A binder for this site on the B box-type domain-containing protein from Ignisphaera aggregans faced a mixed chemical problem. Aromatic and aliphatic side chains offered a surface to bury, but the site also included charged groups and polar loops. Covering nonpolar surface is generally favorable, whereas stripping water from a polar group is costly unless a new partner replaces it.

Target sequence: MILSLYAKNCDICNEKPAKFVCPKCGRYLCEEHYNKRREVCSACVEALCDVCRTALATSRCVLCGRKVCHNCAIELDEVRRVCYNCFTTYGTDVRKDLKFSGLLGV

Starting minibinder, 92 residues: WFHFNNMDSEEDREFILEILENMRRKLRRYRRRIKRAKKSGDKAEAKILREEFKDMKKIHRSFLKKLEKDAEEDKDDELLKRIKQLLKEISQ

The two are predicted to dock like this:
């Protein structure tokens, strides 16, 4: 039996030996699932903010659905976010529409 | 004689000012985190934070420039002053 039974396999594919550890999430990665240019795993690349492509997304814009990090979104309330592009497009009308549906709750 | 025709406008101005203050808080937080990471010798964290900070500043500057144009067109001198001050802070 080959020694690969004792090696930690890639957390994404579970097929190849891990050679890297992602500094953002701690996953063990093979060469195919570690992005050397960004120095993070492919799962973290997919979880990146769609606006800046640098920070991990924490939510989605309620208007366009793009993944956004805390730096690229405006907080409408404790849970709802809108990206800066959508806010500049719709202005404060976005806030009024969302706020009126639950004013006392916010 | 009292005029209440700017009630939505005043609430909107207060929300915009809150957005600006949140931007300022994020700016200060990143500067502290980067300074701390450099001091501790954590080169990987410092690099990640600097890249995030650079992109945050770019996004916020772009938004502030659009908001500056709107404030100039509306002749809102108080808001314009606040926007210009934040743009200066981002450039430091």
């Amino acid at each position: 039996m080959i020694l690969s039974l004792y090696a930690k396999n890639c957390d994404i594919c579970n097929e190849k030996p891990a050679k890297f550890v992602c500094p953002k999430c701690g996953r063990y990665l093979c060469e195919e699932h570690y992005n050397k240019r960004r120095e993070v795993c492919s799962a973290c690349v997919e979880a990146l903010c769609d606006v800046c492509r640098t920070a991990l997304a924490t939510s989605r814009c309620v208007l366009c659905g793009r993944k956004v990090c805390h730096n690229c979104a405006i907080e409408l309330d404790e849970v709802r976010r809108v990206c800066y592009n959508c806010f500049t497009t719709y202005g404060t009308d976005v806030r009024k529409d969302l706020k009126f549906s639950g004013l006392l709750g916010v | 004689w009292f005029h209440f025709n700017n009630m939505d406008s005043e609430e909107d101005r207060e929300f915009i000012l809150e957005i600006l203050e949140n931007m300022r808080r994020k700016l200060r937080r990143y500067r502290r985190r980067i300074k701390r990471a450099k001091k501790s010798g954590d080169k990987a964290e410092a690099k990640i934070l600097r890249e995030e900070f650079k992109d945050m500043k770019k996004i916020h500057r772009s938004f502030l420039k659009k908001l500056e144009k709107d404030a100039e067109e509306d002749k809102d001198d108080e808001l314009l002053k606040r926007i210009k001050q934040l743009l200066k802070e981002i450039s430091q």

All structures and effects on binding here were computed, so they are plausible estimates and not measurements.

In the starting model, two binder helices formed the interface. From helix 1, F15, I16 and I19 gathered around target F87, while K26 and Y30 hydrogen-bonded to the target loop containing H70 and N71. From helix 2, I59, H60 and F63 lay against target Y84. Salt bridges joined binder E11 and D12 to basic target residues, binder K47 to target E39, and binder E52 to target K24. Each mutant was made from the current lead, meaning the best design up to that point, and every mutation was in the binder.

## Mutant 1: K26Q

Judged against the starting design, K26Q conferred greatly diminished predicted binding. The lysine, in helix 1, had rested against target H70 and donated a hydrogen bond to its backbone. Glutamine can also donate hydrogen bonds, but it is shorter and uncharged, so reach or charge may have mattered. The mutant could not be placed reliably on the target, which left its contacts unknown.

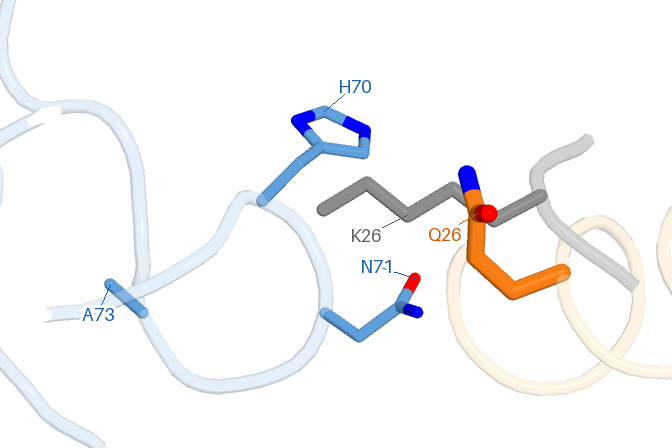
K26Q near target H70, N71 and A73, with the old side chain in gray, the new one in orange and target residues in blue. The close-ups each come from a single predicted structure, whose polar contacts are dashed; the text goes by what most predictions agree on, which may be fewer bonds.

## Mutant 2: F4L

When F4L was tried, modelled binding held about steady. Neither side chain at this loop position kept a lasting contact with the target. The binder shifted, its D8 gaining a salt bridge to target K96 and its D55 losing packing against target T54, with no evident net benefit. The mutation was not kept.

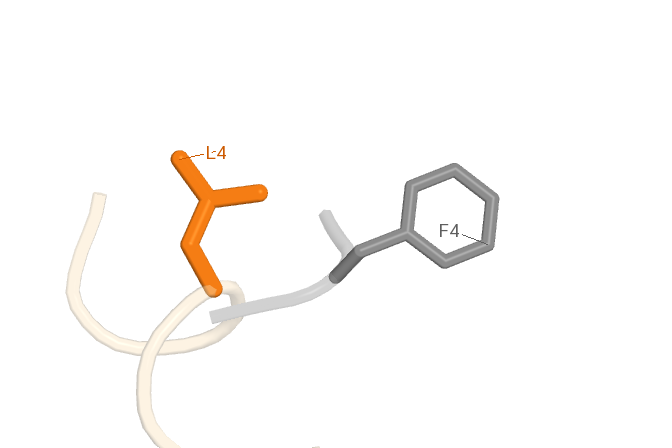
F4L, with the old binder laid onto the new pose and no target residue near enough to draw.

## Mutant 3: K84R

Carrying K84R, the binder was essentially unchanged in predicted binding relative to the current lead. This position lay in helix 3, where neither lysine nor arginine engaged the target consistently. Exchanging one positive side chain for another outside the interface presumably gave the target little to distinguish, and the lead stayed as it was.

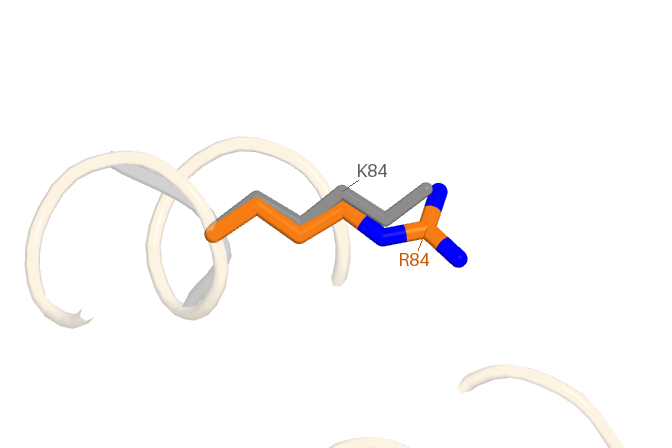
K84R, with the old binder superimposed on the new pose and no target residue within drawing range.

## Mutant 4: F15A, E51I, D55F

The computed affinity of the mutant combining F15A, E51I and D55F was far lower than that of the current lead. In helix 1, F15 had packed against target F87 and R95. In helix 2, E51 had only grazed target T54, while D55 had hydrogen-bonded to it and lain against it.

No dependable complex emerged. Alanine removed an aromatic ring from the nonpolar patch, and the other mutations put bulky hydrocarbon beside a polar threonine. Any of these could have contributed, and all were discarded.

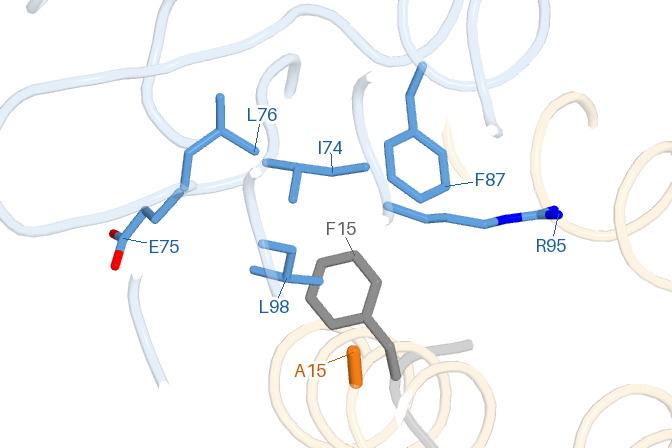
F15A among target I74, E75, L76, F87, R95 and L98.

## Mutant 5: I19L

The binder with I19L was expected to bind less avidly than the current lead. I19, in helix 1, had fitted against target I74 and F87, but the leucine mutant had no well-defined bound position. The two residues are isomers, with isoleucine branching closer to the backbone. The result suggested that this patch responded to shape as well as hydrophobicity, and isoleucine was retained.

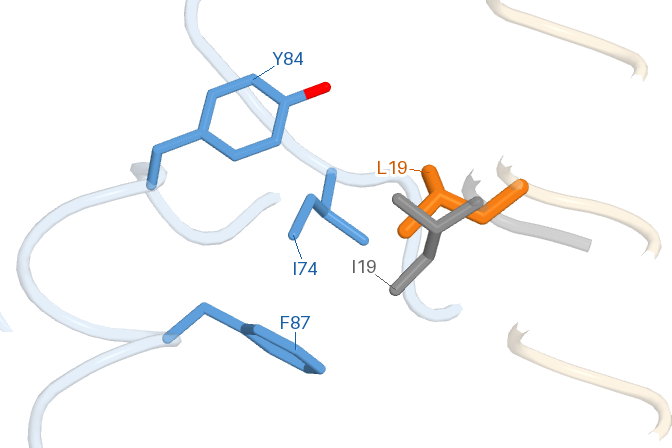
I19L beside target I74, Y84 and F87.

## Mutant 6: E11D, D12F, F15Y

Compared with the current lead, E11D, D12F and F15Y together conferred weaker predicted binding. All lay in helix 1. E11 had formed salt bridges with target R95 and K99, D12 had paired with target K96 and hydrogen-bonded to target T92, and F15 had contacted target F87 and R95.

Shortening one acid and removing the other might have weakened the match to this basic region, while tyrosine added a polar group to the ring. With the mutant's placement uncertain, these effects could not be separated, and the set was dropped.

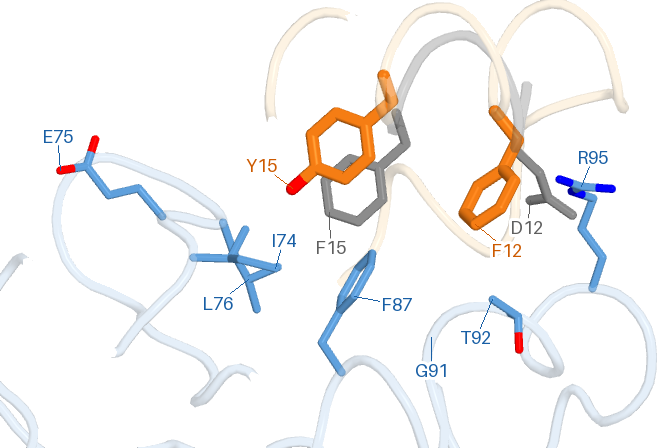
F15Y and D12F, with target residues including I74, F87, T92 and R95.

## Mutant 7: F15L, K47S, E51D

With F15L, K47S and E51D introduced, modelled binding dropped below that of the current lead. Leucine replaced the flat ring that had met target F87 and R95. In helix 2, serine removed the charge that had paired with target E39, and aspartate shortened a side chain that had scarcely reached target T54. Poorer packing and a missing salt bridge were both plausible causes, but there was no trustworthy structure to consult. The lead was unchanged.

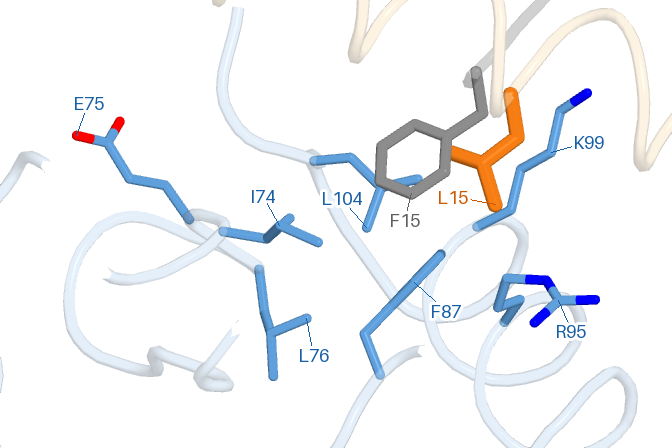
F15L, with target residues including I74, L76, F87 and R95.

## Mutant 8: F15Y

Carrying F15Y alone, the binder was impaired in predicted binding relative to the current lead. A single hydroxyl, added to the ring that had packed against target F87 and R95, left the complex poorly defined. It may have been crowded, or buried without a partner.

This mutation could therefore have accounted for the loss in mutant 6, though that did not clear its companions. Mutants bearing alanine, leucine or tyrosine here had all fared worse, consistent with a preference for a large, wholly nonpolar ring. Phenylalanine stayed.

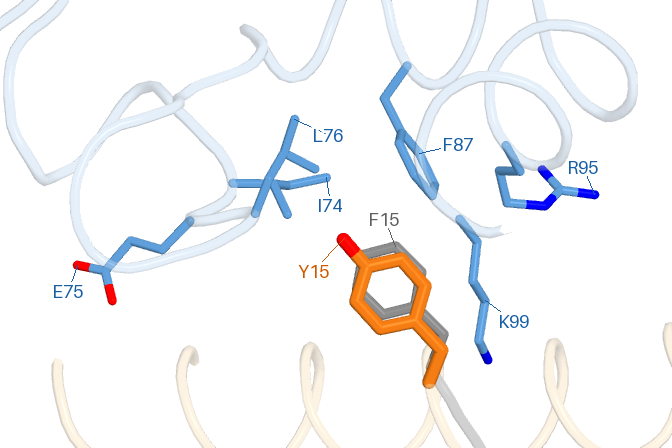
F15Y among target I74, E75, L76, F87, R95 and K99.

## Mutant 9: H60Y

The H60Y mutant's computed affinity appeared about the same as the current lead's. Like histidine, tyrosine at this helix 2 position hydrogen-bonded to the backbone of target N71 and lay against target Y84, and it also packed against N71. As the binder shifted, its D12 gained a salt bridge to target R95, but its M23 and I59 lost contact with target Y84. Gains and losses may have cancelled, and histidine was kept.

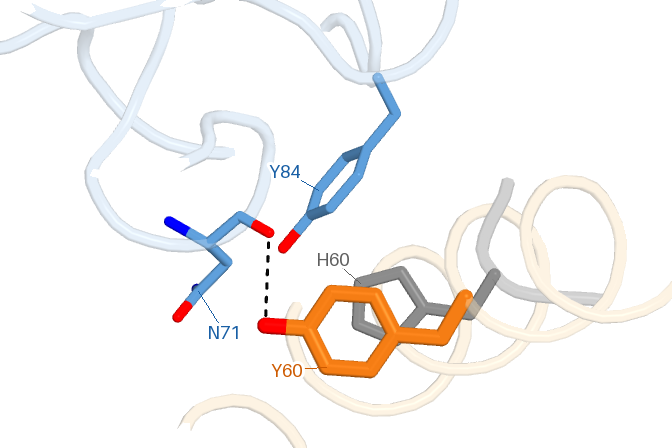
H60Y beside target N71 and Y84.

## Mutant 10: E45R

The binder with E45R was predicted to bind more avidly than the current lead. The glutamate, in helix 2, had no persistent target contact, and the arginine only brushed target P23. The binder also moved, and its Y30 lost packing against target N71.

These contacts did not explain the gain. Reversing the charge may have suited the local electrostatics or helped the binder settle differently. E45R was carried forward in the new lead.

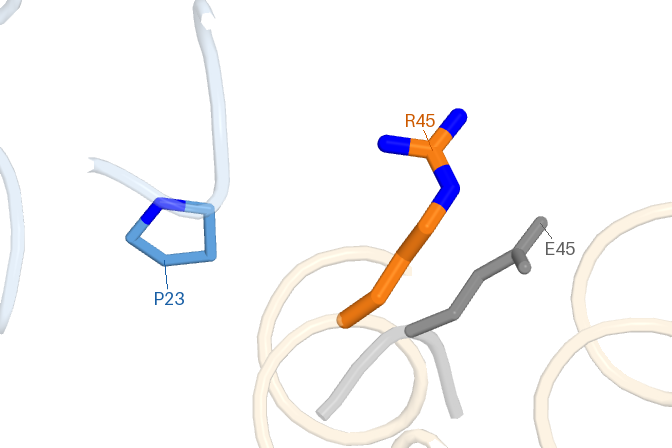
E45R beside target P23.

## Mutant 11: H3N

Judged against the current lead, now containing R45, H3N conferred no appreciable change in predicted binding. Neither histidine nor asparagine in this N-terminal loop held on to the target, so there was apparently little to gain or lose. H3N was not adopted.

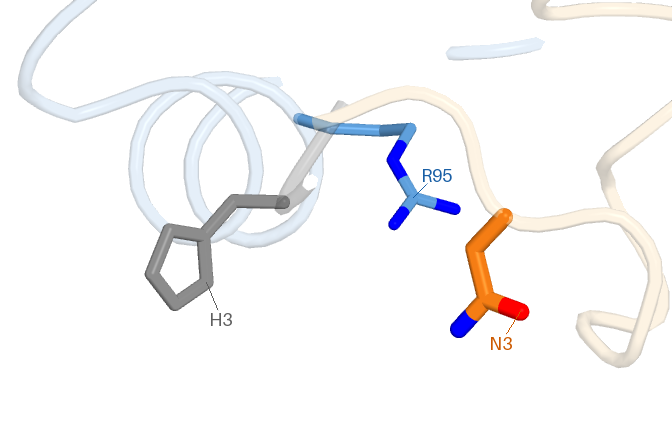
H3N near target R95, with the old binder laid onto the new pose.

## Mutant 12: M56L

When M56L was tried, modelled binding fell relative to the current lead. Both side chains at this helix 2 position packed against target N71, but with leucine the binder shifted. Its K26 gained contact with target N71, while its H60 lost the hydrogen bond to that residue's backbone and its D55 lost packing against target T54. Flexible, unbranched methionine perhaps accommodated the target loop better than a branched side chain could, and it was retained.

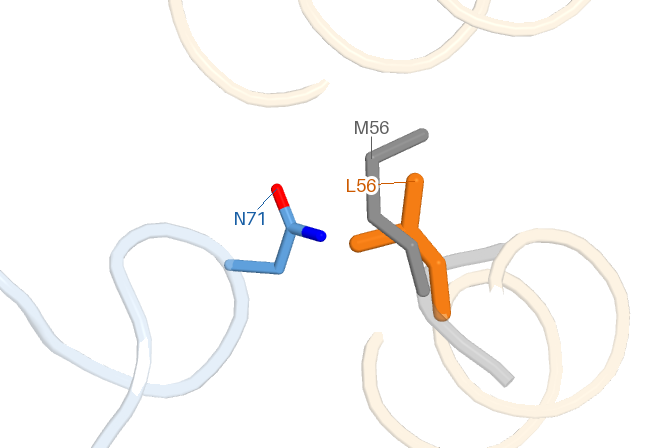
M56L beside target N71.

## Mutant 13: M23F

Carrying M23F, the binder was weaker in predicted binding than the current lead. Methionine had reached from helix 1 to target Y84, whereas phenylalanine found no stable contact. Binder F15 gained packing against target R95 and binder H60 against target N71, but H60 again lost its backbone hydrogen bond. The rigid ring probably could not follow methionine's path, so extra bulk bought no local packing. The mutation was rejected.

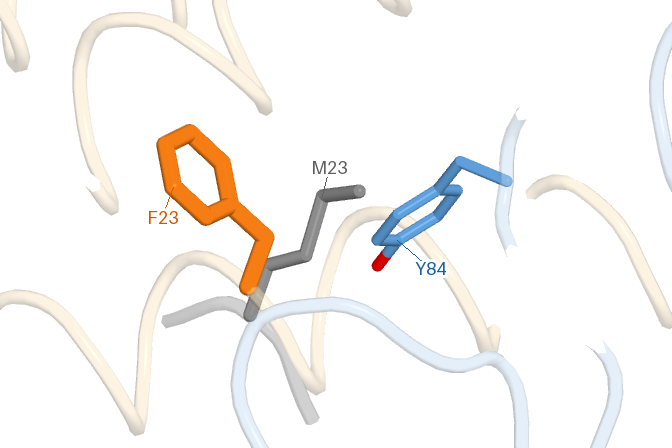
M23F near target Y84.

## Mutant 14: F4L, K47R, I48V

The computed affinity of the mutant combining F4L, K47R and I48V was higher than the current lead's. In that lead, loop residue F4 had lain against target F87, a contact that leucine gave up. In helix 2, R47 preserved the salt bridge to target E39, and the smaller V48 still packed against target P23 and K24. Binder Y30 regained its packing against target N71.

Arginine offers a carboxylate more hydrogen-bonding options than lysine, and valine may have eased the fit, but no single mutation could be credited. F4L alone had been neutral, although in an earlier background. All three were carried forward.

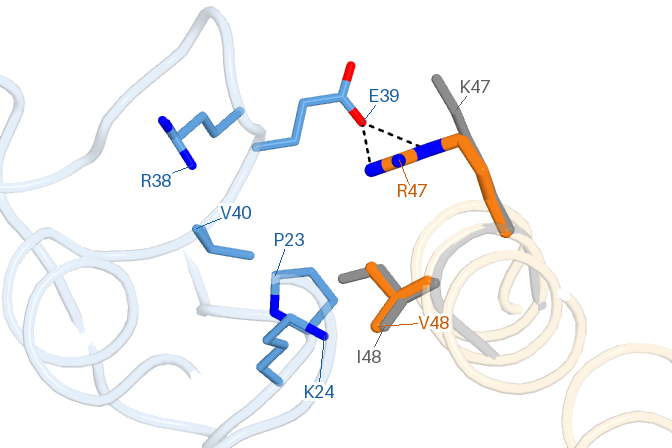
I48V and K47R with target P23, K24, R38, E39 and V40.

## Mutant 15: D55G

The binder with D55G was expected to bind more avidly than the current lead. Aspartate in helix 2 had hydrogen-bonded to target T54, while glycine made only glancing contact with target C52 and T54. Elsewhere, binder R47 gained a hydrogen bond to the backbone of target E39, and binder I59 gained packing against target V51.

Glycine usually destabilizes a helix, but removing the side chain may have let this helix seat better or avoided partly burying a charge. The poor result for the mutant containing bulky D55F fitted the first reading without proving it. D55G entered the lead.

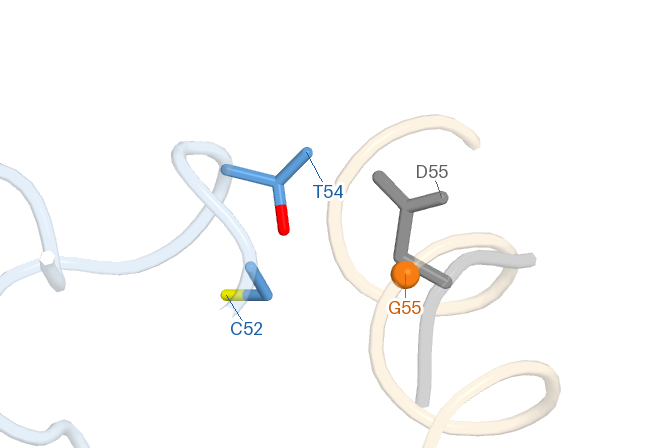
D55G beside target C52 and T54.

## Mutant 16: A44L

Set against the current lead, A44L conferred diminished predicted binding. Both residues at this helix 2 position touched target P23. With leucine, however, binder R47, about a turn away, lost its packing against target E39 and its hydrogen bond to that residue's backbone. The larger side chain may have propped the helix away from the target, and alanine was kept.

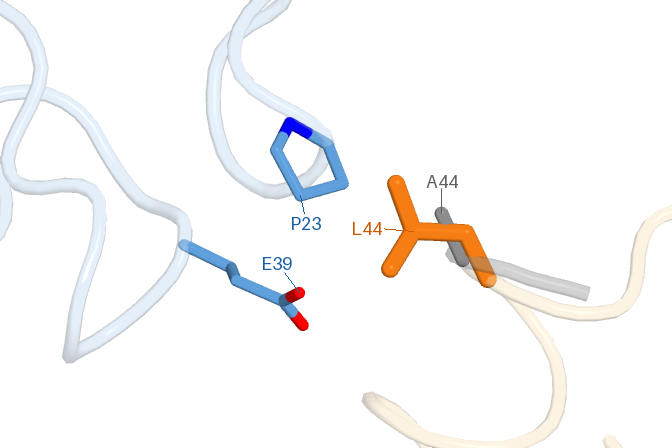
A44L with target P23 and E39.

## Mutant 17: F2N

With F2N introduced, modelled binding stayed about level with the current lead. Phenylalanine in the N-terminal loop had rested on target T92, and asparagine made no lasting contact. That packing evidently contributed little, and the lead was left unchanged.

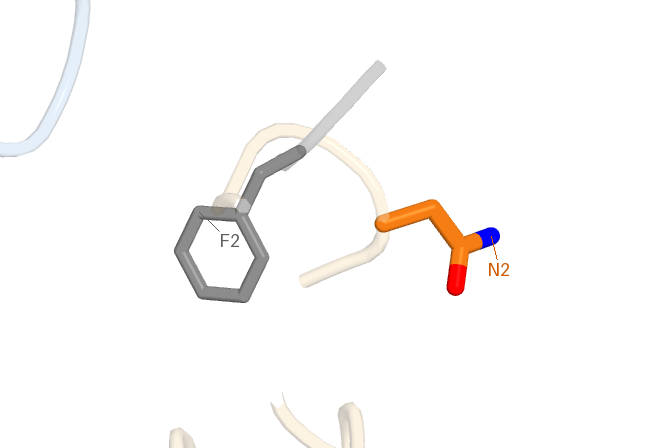
F2N, with the old binder overlaid on the new pose and no target residue close enough to show.

## The final design and what the predictions favored

The best design was mutant 15, which carried F4L, E45R, K47R, I48V and D55G. Its predicted binding was far better than that of the starting design, and its interface was modelled with confidence.

Final sequence: WFHLNNMDSEEDREFILEILENMRRKLRRYRRRIKRAKKSGDKARARVLREEFKGMKKIHRSFLKKLEKDAEEDKDDELLKRIKQLLKEISQ

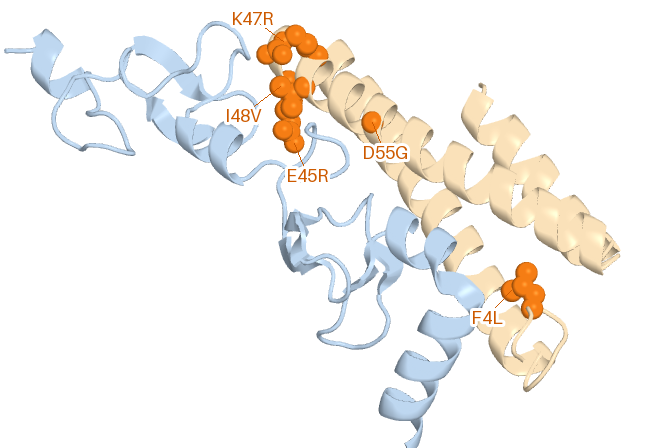
The whole final complex, with the target in pale blue, the binder in pale orange and side chains that differ from the start as orange spheres.

The predictions favored a closely fitted nonpolar core. Binder F15, I16 and I19 together covered target I74 and F87, while binder M23, I59 and F63 met target Y84. Within the binder, phenylalanine was preferred at 15, isoleucine at 19, and flexible methionine at 23 and 56. Binder I16, I59 and F63 were never varied, so their roles rested on contacts alone.

Polar groups complemented that core. Binder K26, Y30 and H60 hydrogen-bonded to the target's H70 and N71 loop, with lysine strongly preferred to glutamine at 26 and tyrosine tolerated at 60. Binder D12, R47 and E52 supplied opposite charges to target R95, E39 and K24, respectively. Arginine was favored at binder position 45, where it ultimately hydrogen-bonded to the backbone of target P23.

Where helix 2 approached the target's loops, the predictions favored small residues: alanine at 44, glycine at 55 and, less certainly, valine at 48. Single mutations in the binder's N-terminal loop and helix 3 made little difference. The changes to avoid were added bulk at 44, a hydroxyl on the ring at 15, loss of the lysine at 26, and hydrophobic swaps at 19, 23 or 56 that kept the chemistry but altered the shape.